The target is a bacterial MoaD/ThiS family protein, with this sequence: MTIRVLNYIYDDKRELTIEADAPLRVRDILNRASIPLDLFGMAIAGGKVLLLDDLVPPGSEVRLIPPVGGG

The starting binder is a nanobody, numbered sequentially rather than by an antibody scheme: QVQLQESGGGLVQPGGSLRLSCAASGFIDDIVIMRWYRQAPGEEREFVAFIIMLGDLTNYADSVKGRFTISRDNGKNTLYLQMNSLKPEDTAVYFCVAYLDTPDTSWGQGTQVTVSS

Co-folded model of the target and the binder:
């Protein structure tokens, strides 16, 4: 089973596929994608906003978004 | 496919204002995030602002916070950049960029902003 990761934090390397047989936390996905956690704002999966400790199930597509609001 | 066309650039005095527009056409429902970048001669492109289509959430480069506002008009499929309190260091070509559901990215041609006495 896989998780398809679409990365909108950088302007390159927009797509990555991660092998996952169980749900992964967003933080684990970021670590596997070598994305520093301080560059992460939120993730979007299944039409829902996910934060660092939220789970992404196998077979999902997740979009990684840079920080928003406030500054 | 998405096509972008910027407009609204020009020459303005320091302290002045300009409003840039970016008209989007094509499969605009596929857009996930839109960004404004700028590039001065001999420099790398610099991030200015972005807006996420889901919820119209925004962020800005520190150099423009409080002076620039990104927004959009869903009825006209247009992204805006309102630029207030302009400084000579804001002089650059400004680019609108759309990032799609696929790995595709669409760039506009750019519009020149010049802040000079």
């Amino acid at each position: 089973m896989t998780i398809r990761v679409l990365n909108y934090i950088y302007d390159d390397k927009r797509e990555l596929t991660i092998e996952a047989d169980a749900p992964l936390r967003v933080r684990d996905i970021l670590n596997r994608a070598s994305i520093p956690l301080d560059l992460f704002g939120m993730a979007i999966a299944g039409g829902k906003v996910l934060l660092l400790d939220d789970l992404v199930p196998p077979g999902s597509e997740v979009r990684l978004i840079p920080p928003v609001g406030g500054g | 496919q998405v096509q972008l066309q910027e407009s609204g650039g020009g020459l303005v005095q320091p302290g002045g204002s300009l409003r840039l527009s970016c008209a989007a056409s094509g499969f605009i429902d596929d857009i996930v995030i839109m960004r404004w970048y700028r590039q001065a001669p001999g420099e790398e492109r610099e991030f200015v602002a972005f807006i996420i289509m889901l919820g119209d959430l925004t962020n800005y480069a520190d150099s423009v916070k409080g002076r620039f506002t990104i927004s959009r008009d869903n009825g006209k499929n247009t992204l805006y950049l309102q630029m207030n309190s302009l400084k000579p260091e804001d002089t650059a070509v400004y680019f609108c960029v759309a990032y799609l559901d696929t790995p595709d990215t669409s760039w506009g041609q750019g519009t020149q902003v010049t802040v000079s006495s």

The site combines a strand surface bearing target Met42, Ile44, Arg63 and Ile65, the loop from Tyr8 to Lys13, and the tail from Pro66 to Gly71. Initially, the binder's CDR2 lies against the hydrophobic strand residues and tail, while CDR1 and CDR3 meet around target Tyr8 and Arg63. All structures and binding effects here are computed, not measured, and may be mistaken.

## Mutant 1

F50T/T58A/N59L ranks lower than the starting design and has no reliable pose. Originally, binder Phe50 rests on target Pro66 and Val68, while binder Thr58 and Asn59 hydrogen-bond to the tail's backbone. Leucine cannot make asparagine's side-chain hydrogen bonds, a possible but unisolated cause.

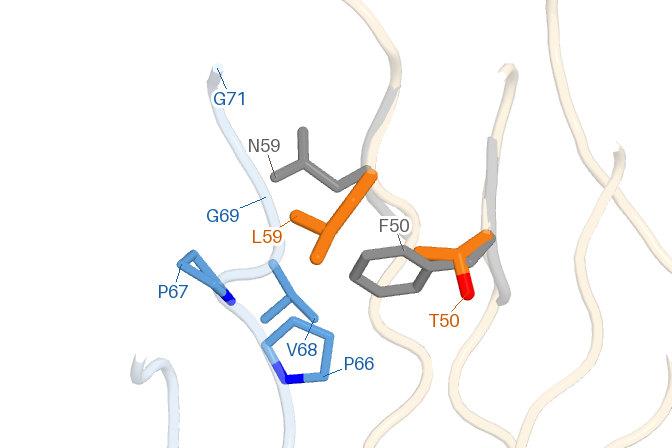
N59L and F50T are overlaid on the earlier pose near target Pro66 to Gly69, with old side chains gray, new ones orange and target residues blue. Only one of the repeated predictions is pictured each time, with dashes for its possible hydrogen bonds; the discussion ignores those that don't recur across predictions.

## Mutant 2

With F50V/L57R/T58Y, the modelled interface improves, giving a new running best. Binder Tyr58 keeps the backbone hydrogen bond to target Gly69 and adds packing against Gly70, whose lack of a side chain may suit a flat ring. Binder Arg57 covers target Met42 and Val68 as leucine did, while Val50 only grazes Val68. Binder Arg35 and Tyr37 also engage target Asp11. No edit can be credited alone.

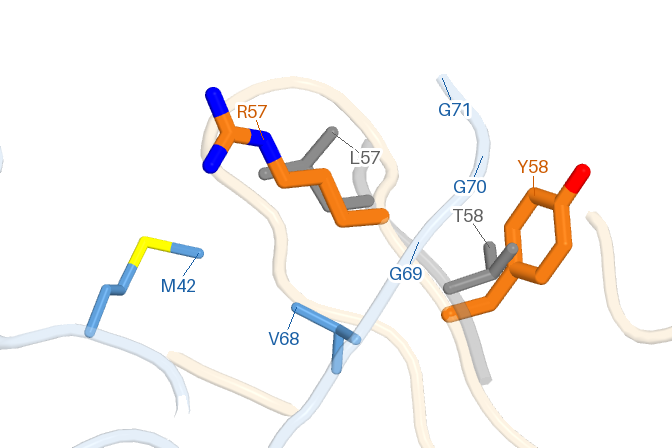
L57R and T58Y are shown beside target Met42, Val68, Gly69 and Gly70.

## Mutant 3

R57H/Y58R is predicted to be strongly deleterious, and no dependable pose emerges. Both side chains that cover target Met42, Val68 and Gly70 are replaced. Histidine may lack the flexible aliphatic stretch that leucine and arginine offer at binder position 57.

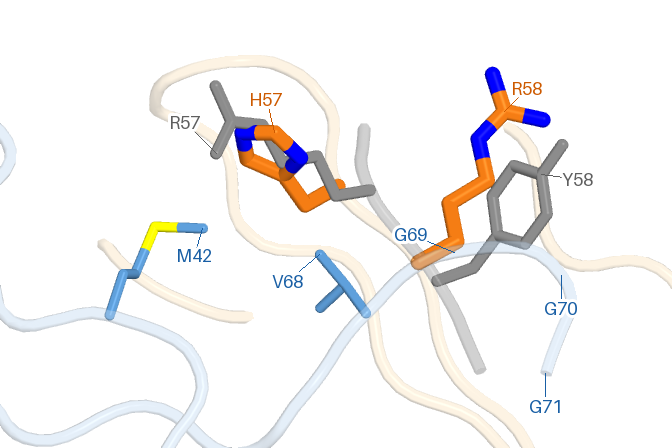
R57H and Y58R appear with target Met42, Val68 and Gly70.

## Mutant 4

I33A/D56Y ranks far lower, with its placement uncertain. Binder Ile33 had packed against target Tyr8, whereas binder Asp56 only brushed the terminal glycines. Alanine may leave a gap beside the target ring, or the new tyrosine may crowd the tail.

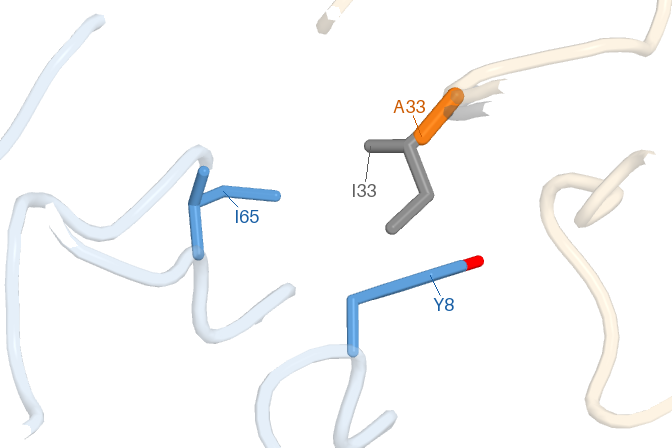
I33A is superimposed on the earlier pose near target Tyr8 and Ile65.

## Mutant 5

I52V/L100S is predicted to strengthen binding and becomes the running best. The smaller binder Val52 still contacts target Ile65 and Val68. Binder Ser100 keeps a backbone hydrogen bond to target Tyr8 and exchanges Arg14 for Lys13. Binder Asp101 regains its salt bridge to target Arg63, but two polar contacts with target Asp11 disappear. This mixed exchange does not clearly explain the gain.

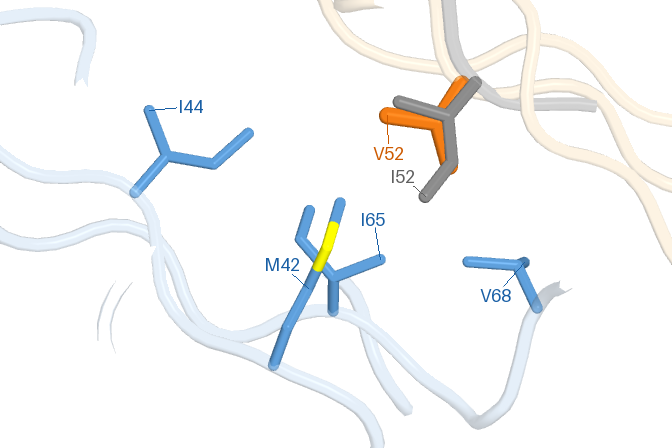
I52V is shown among target Met42, Ile44, Ile65 and Val68.

## Mutant 6

The modelled interface deteriorates sharply with R35H/R57H, leaving no trustworthy pose. Binder Arg35 had hydrogen-bonded to the backbone of target Tyr8 and Ile9, which the shorter histidine may not reach. Histidine also again replaces binder Arg57 over target Met42 and Val68, so either edit could be responsible.

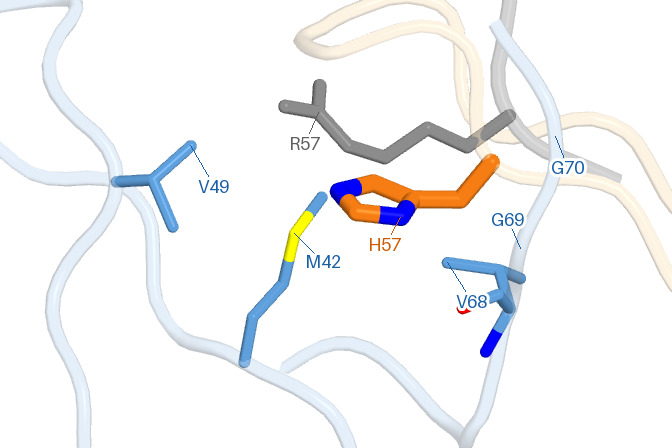
R57H is laid onto the earlier pose beside target Met42 and Val68.

## Mutant 7

V52L/Y58S/D101M is predicted to bind much more weakly and cannot be placed reliably. Methionine cannot form binder Asp101's salt bridge to target Arg63, and serine removes the ring lying on target Gly70. Leucine, branched differently from valine and isoleucine, may also fit poorly against target Ile65 and Val68.

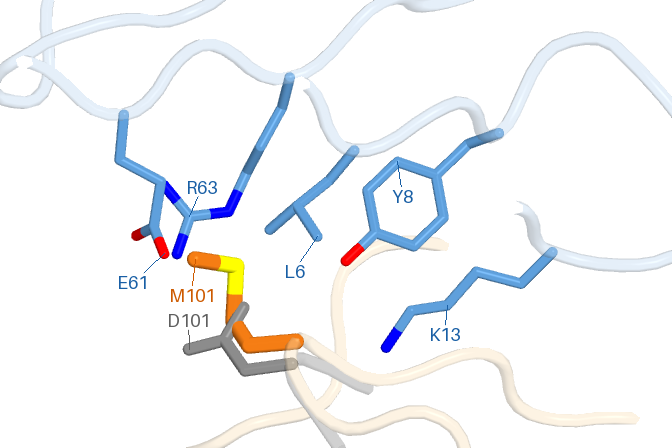
D101M is overlaid on the earlier pose near target Leu6, Tyr8 and Arg63.

## Mutant 8

I33M alone is predicted to be beneficial and is carried forward. Like isoleucine, binder Met33 packs against target Tyr8 and Pro66. Binder Arg35, Tyr99 and Thr105 gain polar contacts with target Asp11, although binder Val52 loses target Ile65. The flexible methionine plausibly maintains hydrophobic cover while letting the neighbouring target loop settle closer.

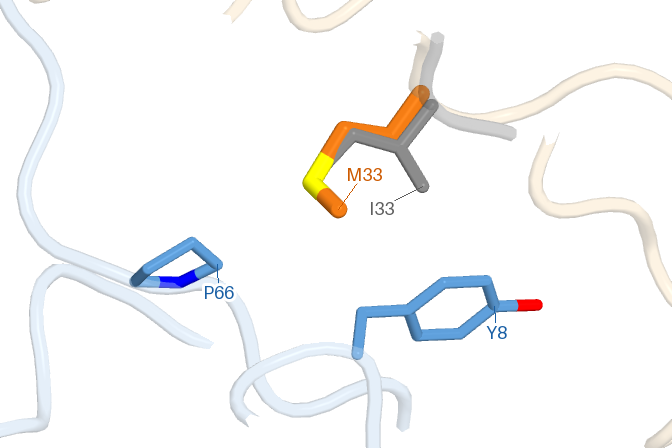
I33M is shown against target Tyr8 and Pro66.

## Mutant 9

R57I/Y58S ranks far below the running best, without a credible pose. Isoleucine is hydrophobic, but its branching near the backbone may suit target Met42 and Val68 less than leucine or arginine does. Serine's loss of the ring packing on target Gly70 could also contribute.

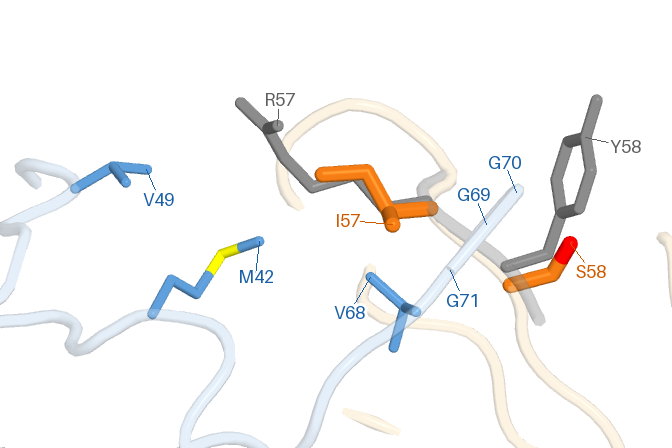
R57I and Y58S appear beside target Met42, Val68 and Gly70.

## Mutant 10

D56T/Y99F/P103L is predicted to weaken binding greatly, and its pose is unresolved. Binder Asp56 and Pro103 had little or no target contact, whereas binder Tyr99 packed on target Tyr8 and hydrogen-bonded to Asp11. Losing that hydroxyl is one plausible cause; losing proline's constraint on CDR3 is another.

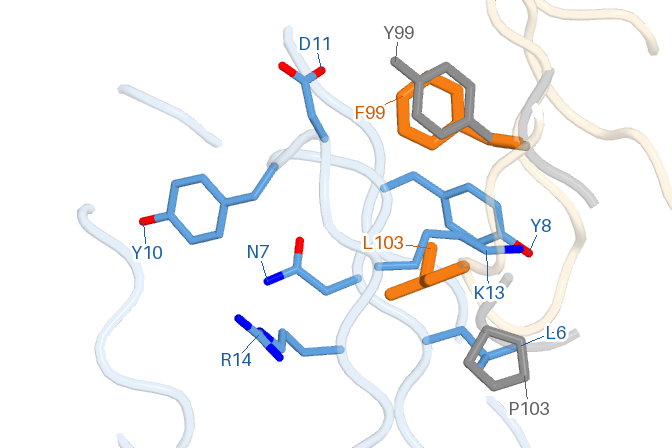
Y99F and P103L are superimposed on the earlier pose near target Leu6, Tyr8 and Asp11.

## Mutant 11

D101E is predicted to be neutral, so the running best stands. The longer binder Glu101 loses the salt bridge to target Arg63 and only skims Leu6, Tyr8 and Arg63. That particular bridge therefore seems dispensable, at least when the negative charge remains.

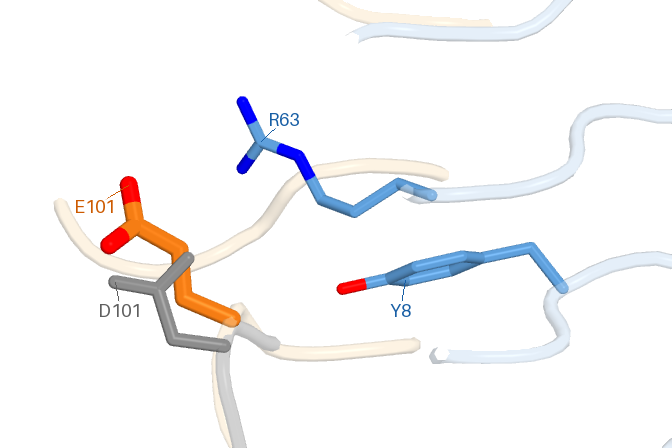
D101E is shown near target Tyr8 and Arg63.

## Mutant 12

V32D/D104Y is predicted to bind more tightly and becomes the running best. Binder Asp32 retains valine's packing, adds a hydrogen bond to target Tyr8 and pairs with Arg63, while binder Asp101 switches to target Arg4. Binder Tyr104, replacing an aspartate without stable contacts, lies along the target loop and hydrogen-bonds to the backbone of Asn7 and Tyr10. Either edit could supply the gain.

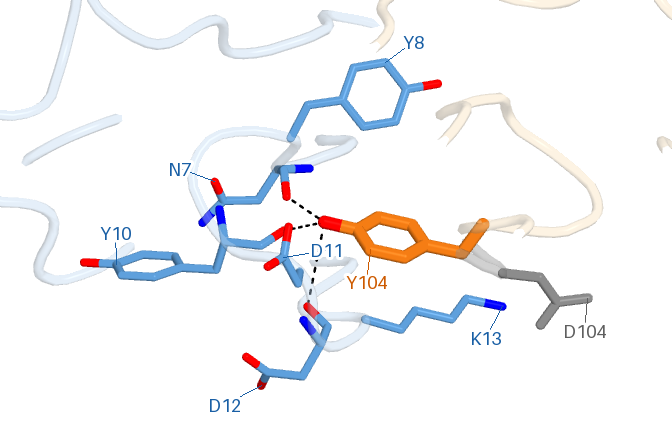
D104Y is shown along target Asn7, Tyr8 and Tyr10 to Lys13.

## Mutant 13

D32V/Y58T/Y104D, which restores three starting residues, ranks lower. Binder Val32 gives up the polar contacts with target Tyr8 and Arg63, and binder Thr58 keeps its bond to target Gly69 but loses Gly70. Binder Asp104 retains only a backbone hydrogen bond, now to target Arg14. These losses plausibly add up, though their shares are unknown.

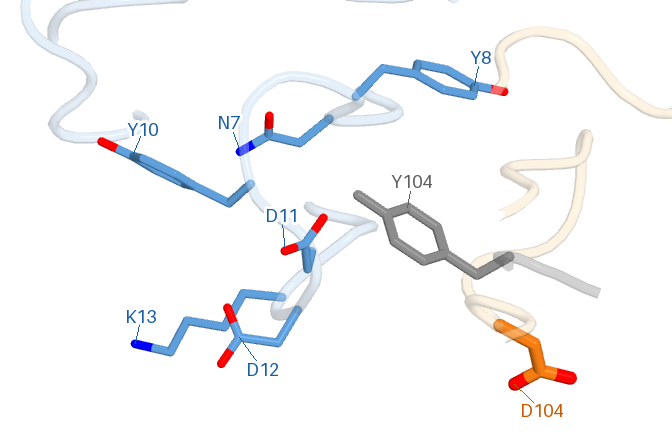
Y104D appears beside target Asn7, Tyr8 and Tyr10 to Lys13.

## Mutant 14

L54V is predicted to be deleterious. Both side chains contact target Ile44, so the contacts alone do not explain the decline. The shorter valine may cover this hydrophobic spot less fully.

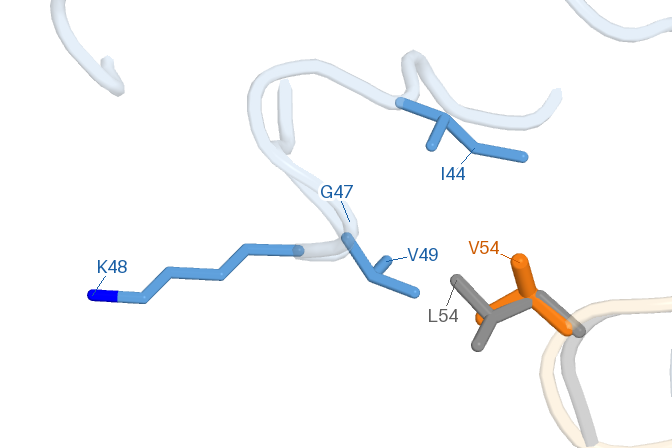
L54V is shown near target Ile44, Gly47, Lys48 and Val49.

## Mutant 15

Y104K ranks higher and is adopted, although binder Lys104 holds none of tyrosine's contacts. Binder Arg35, Tyr99 and Ser100 gain hydrogen bonds involving target Tyr10, Asp11 and Lys13, while other bonds, including Arg35's salt bridge to target Asp11, are lost. The ring is thus unnecessary. A positive charge may suit the vicinity of target Asp11 and Asp12, consistent with aspartate appearing in the lower-ranked designs, but no direct pairing supports this.

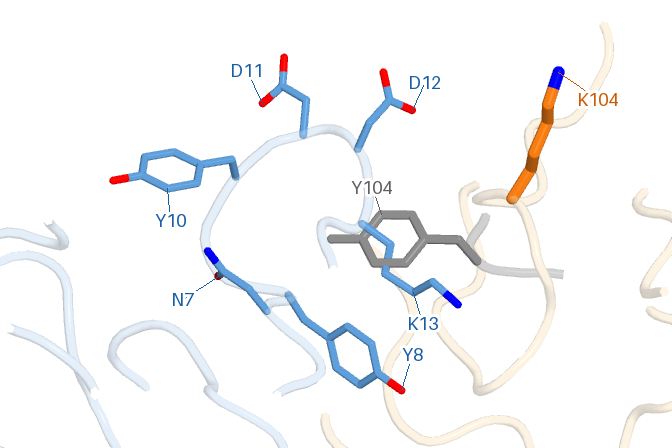
Y104K is shown with target Tyr8, Tyr10, Asp11, Asp12 and Lys13.

## Mutant 16

With V52L/Y58P/D101L, the modelled interface deteriorates severely and no pose is convincing. Proline lacks a backbone NH, which could break binder position 58's bond to target Gly69. Leucine at 101 removes the salt bridge to target Arg4, and leucine at 52 may again fit poorly against target Val68. These causes cannot be separated.

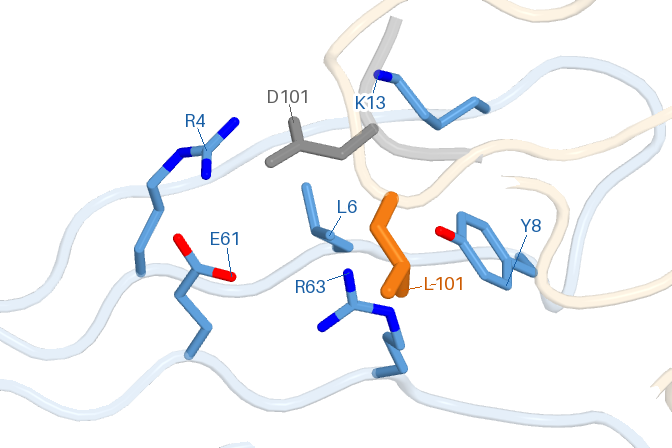
D101L is overlaid on the earlier pose near target Arg4, Leu6 and Glu61.

## Final design and target preferences

Mutant 15 is the best overall, ranking far above the start with a confidently modelled interface. It carries V32D/I33M/F50V/I52V/L57R/T58Y/L100S/D104K.

Its sequence is: QVQLQESGGGLVQPGGSLRLSCAASGFIDDIDMMRWYRQAPGEEREFVAVIVMLGDRYNYADSVKGRFTISRDNGKNTLYLQMNSLKPEDTAVYFCVAYSDTPKTSWGQGTQVTVSS

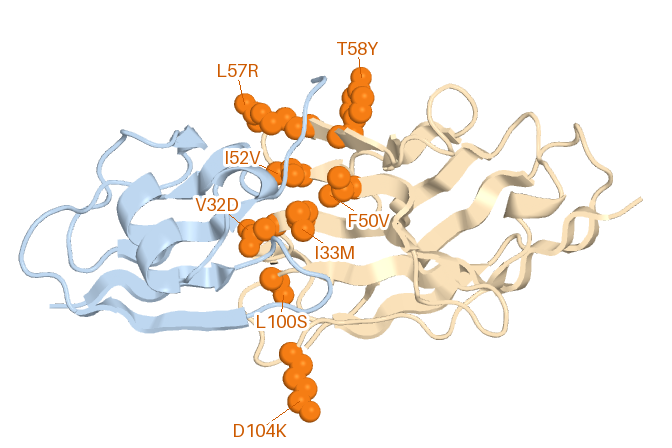
The final complex shows the target in pale blue, the binder in pale orange and side chains that differ from the start as orange spheres.

The predictions favor hydrophobic cover of the target's strands and tail: binder Met33 on target Tyr8, Ile65 and Pro66, binder Leu54 on target Ile44, and binder Val52 with a long side chain at 57 on target Met42 and Val68. Binder Tyr58 and Asn59 hold the tail through its backbone.

Around this core, the predictions favor complementary polar groups. Binder Asp32 and Asp101 meet target Arg63 and Arg4, while binder Arg35 and Tyr99 hydrogen-bond to the backbone from target Tyr8 to Asp11. Binder framework residues Tyr37, Arg45 and Trp107 engage target Asp11 and Asp12, and lysine is preferred at 104 despite lacking a steady contact.

In the binder, the predictions argue against shortening Leu54. Evidence from combined edits also cautions, less firmly, against alanine at 33, histidine at 35 or 57, isoleucine at 57, leucine at 52 or 59, replacing Tyr58 or Tyr99, and hydrophobic residues at 101.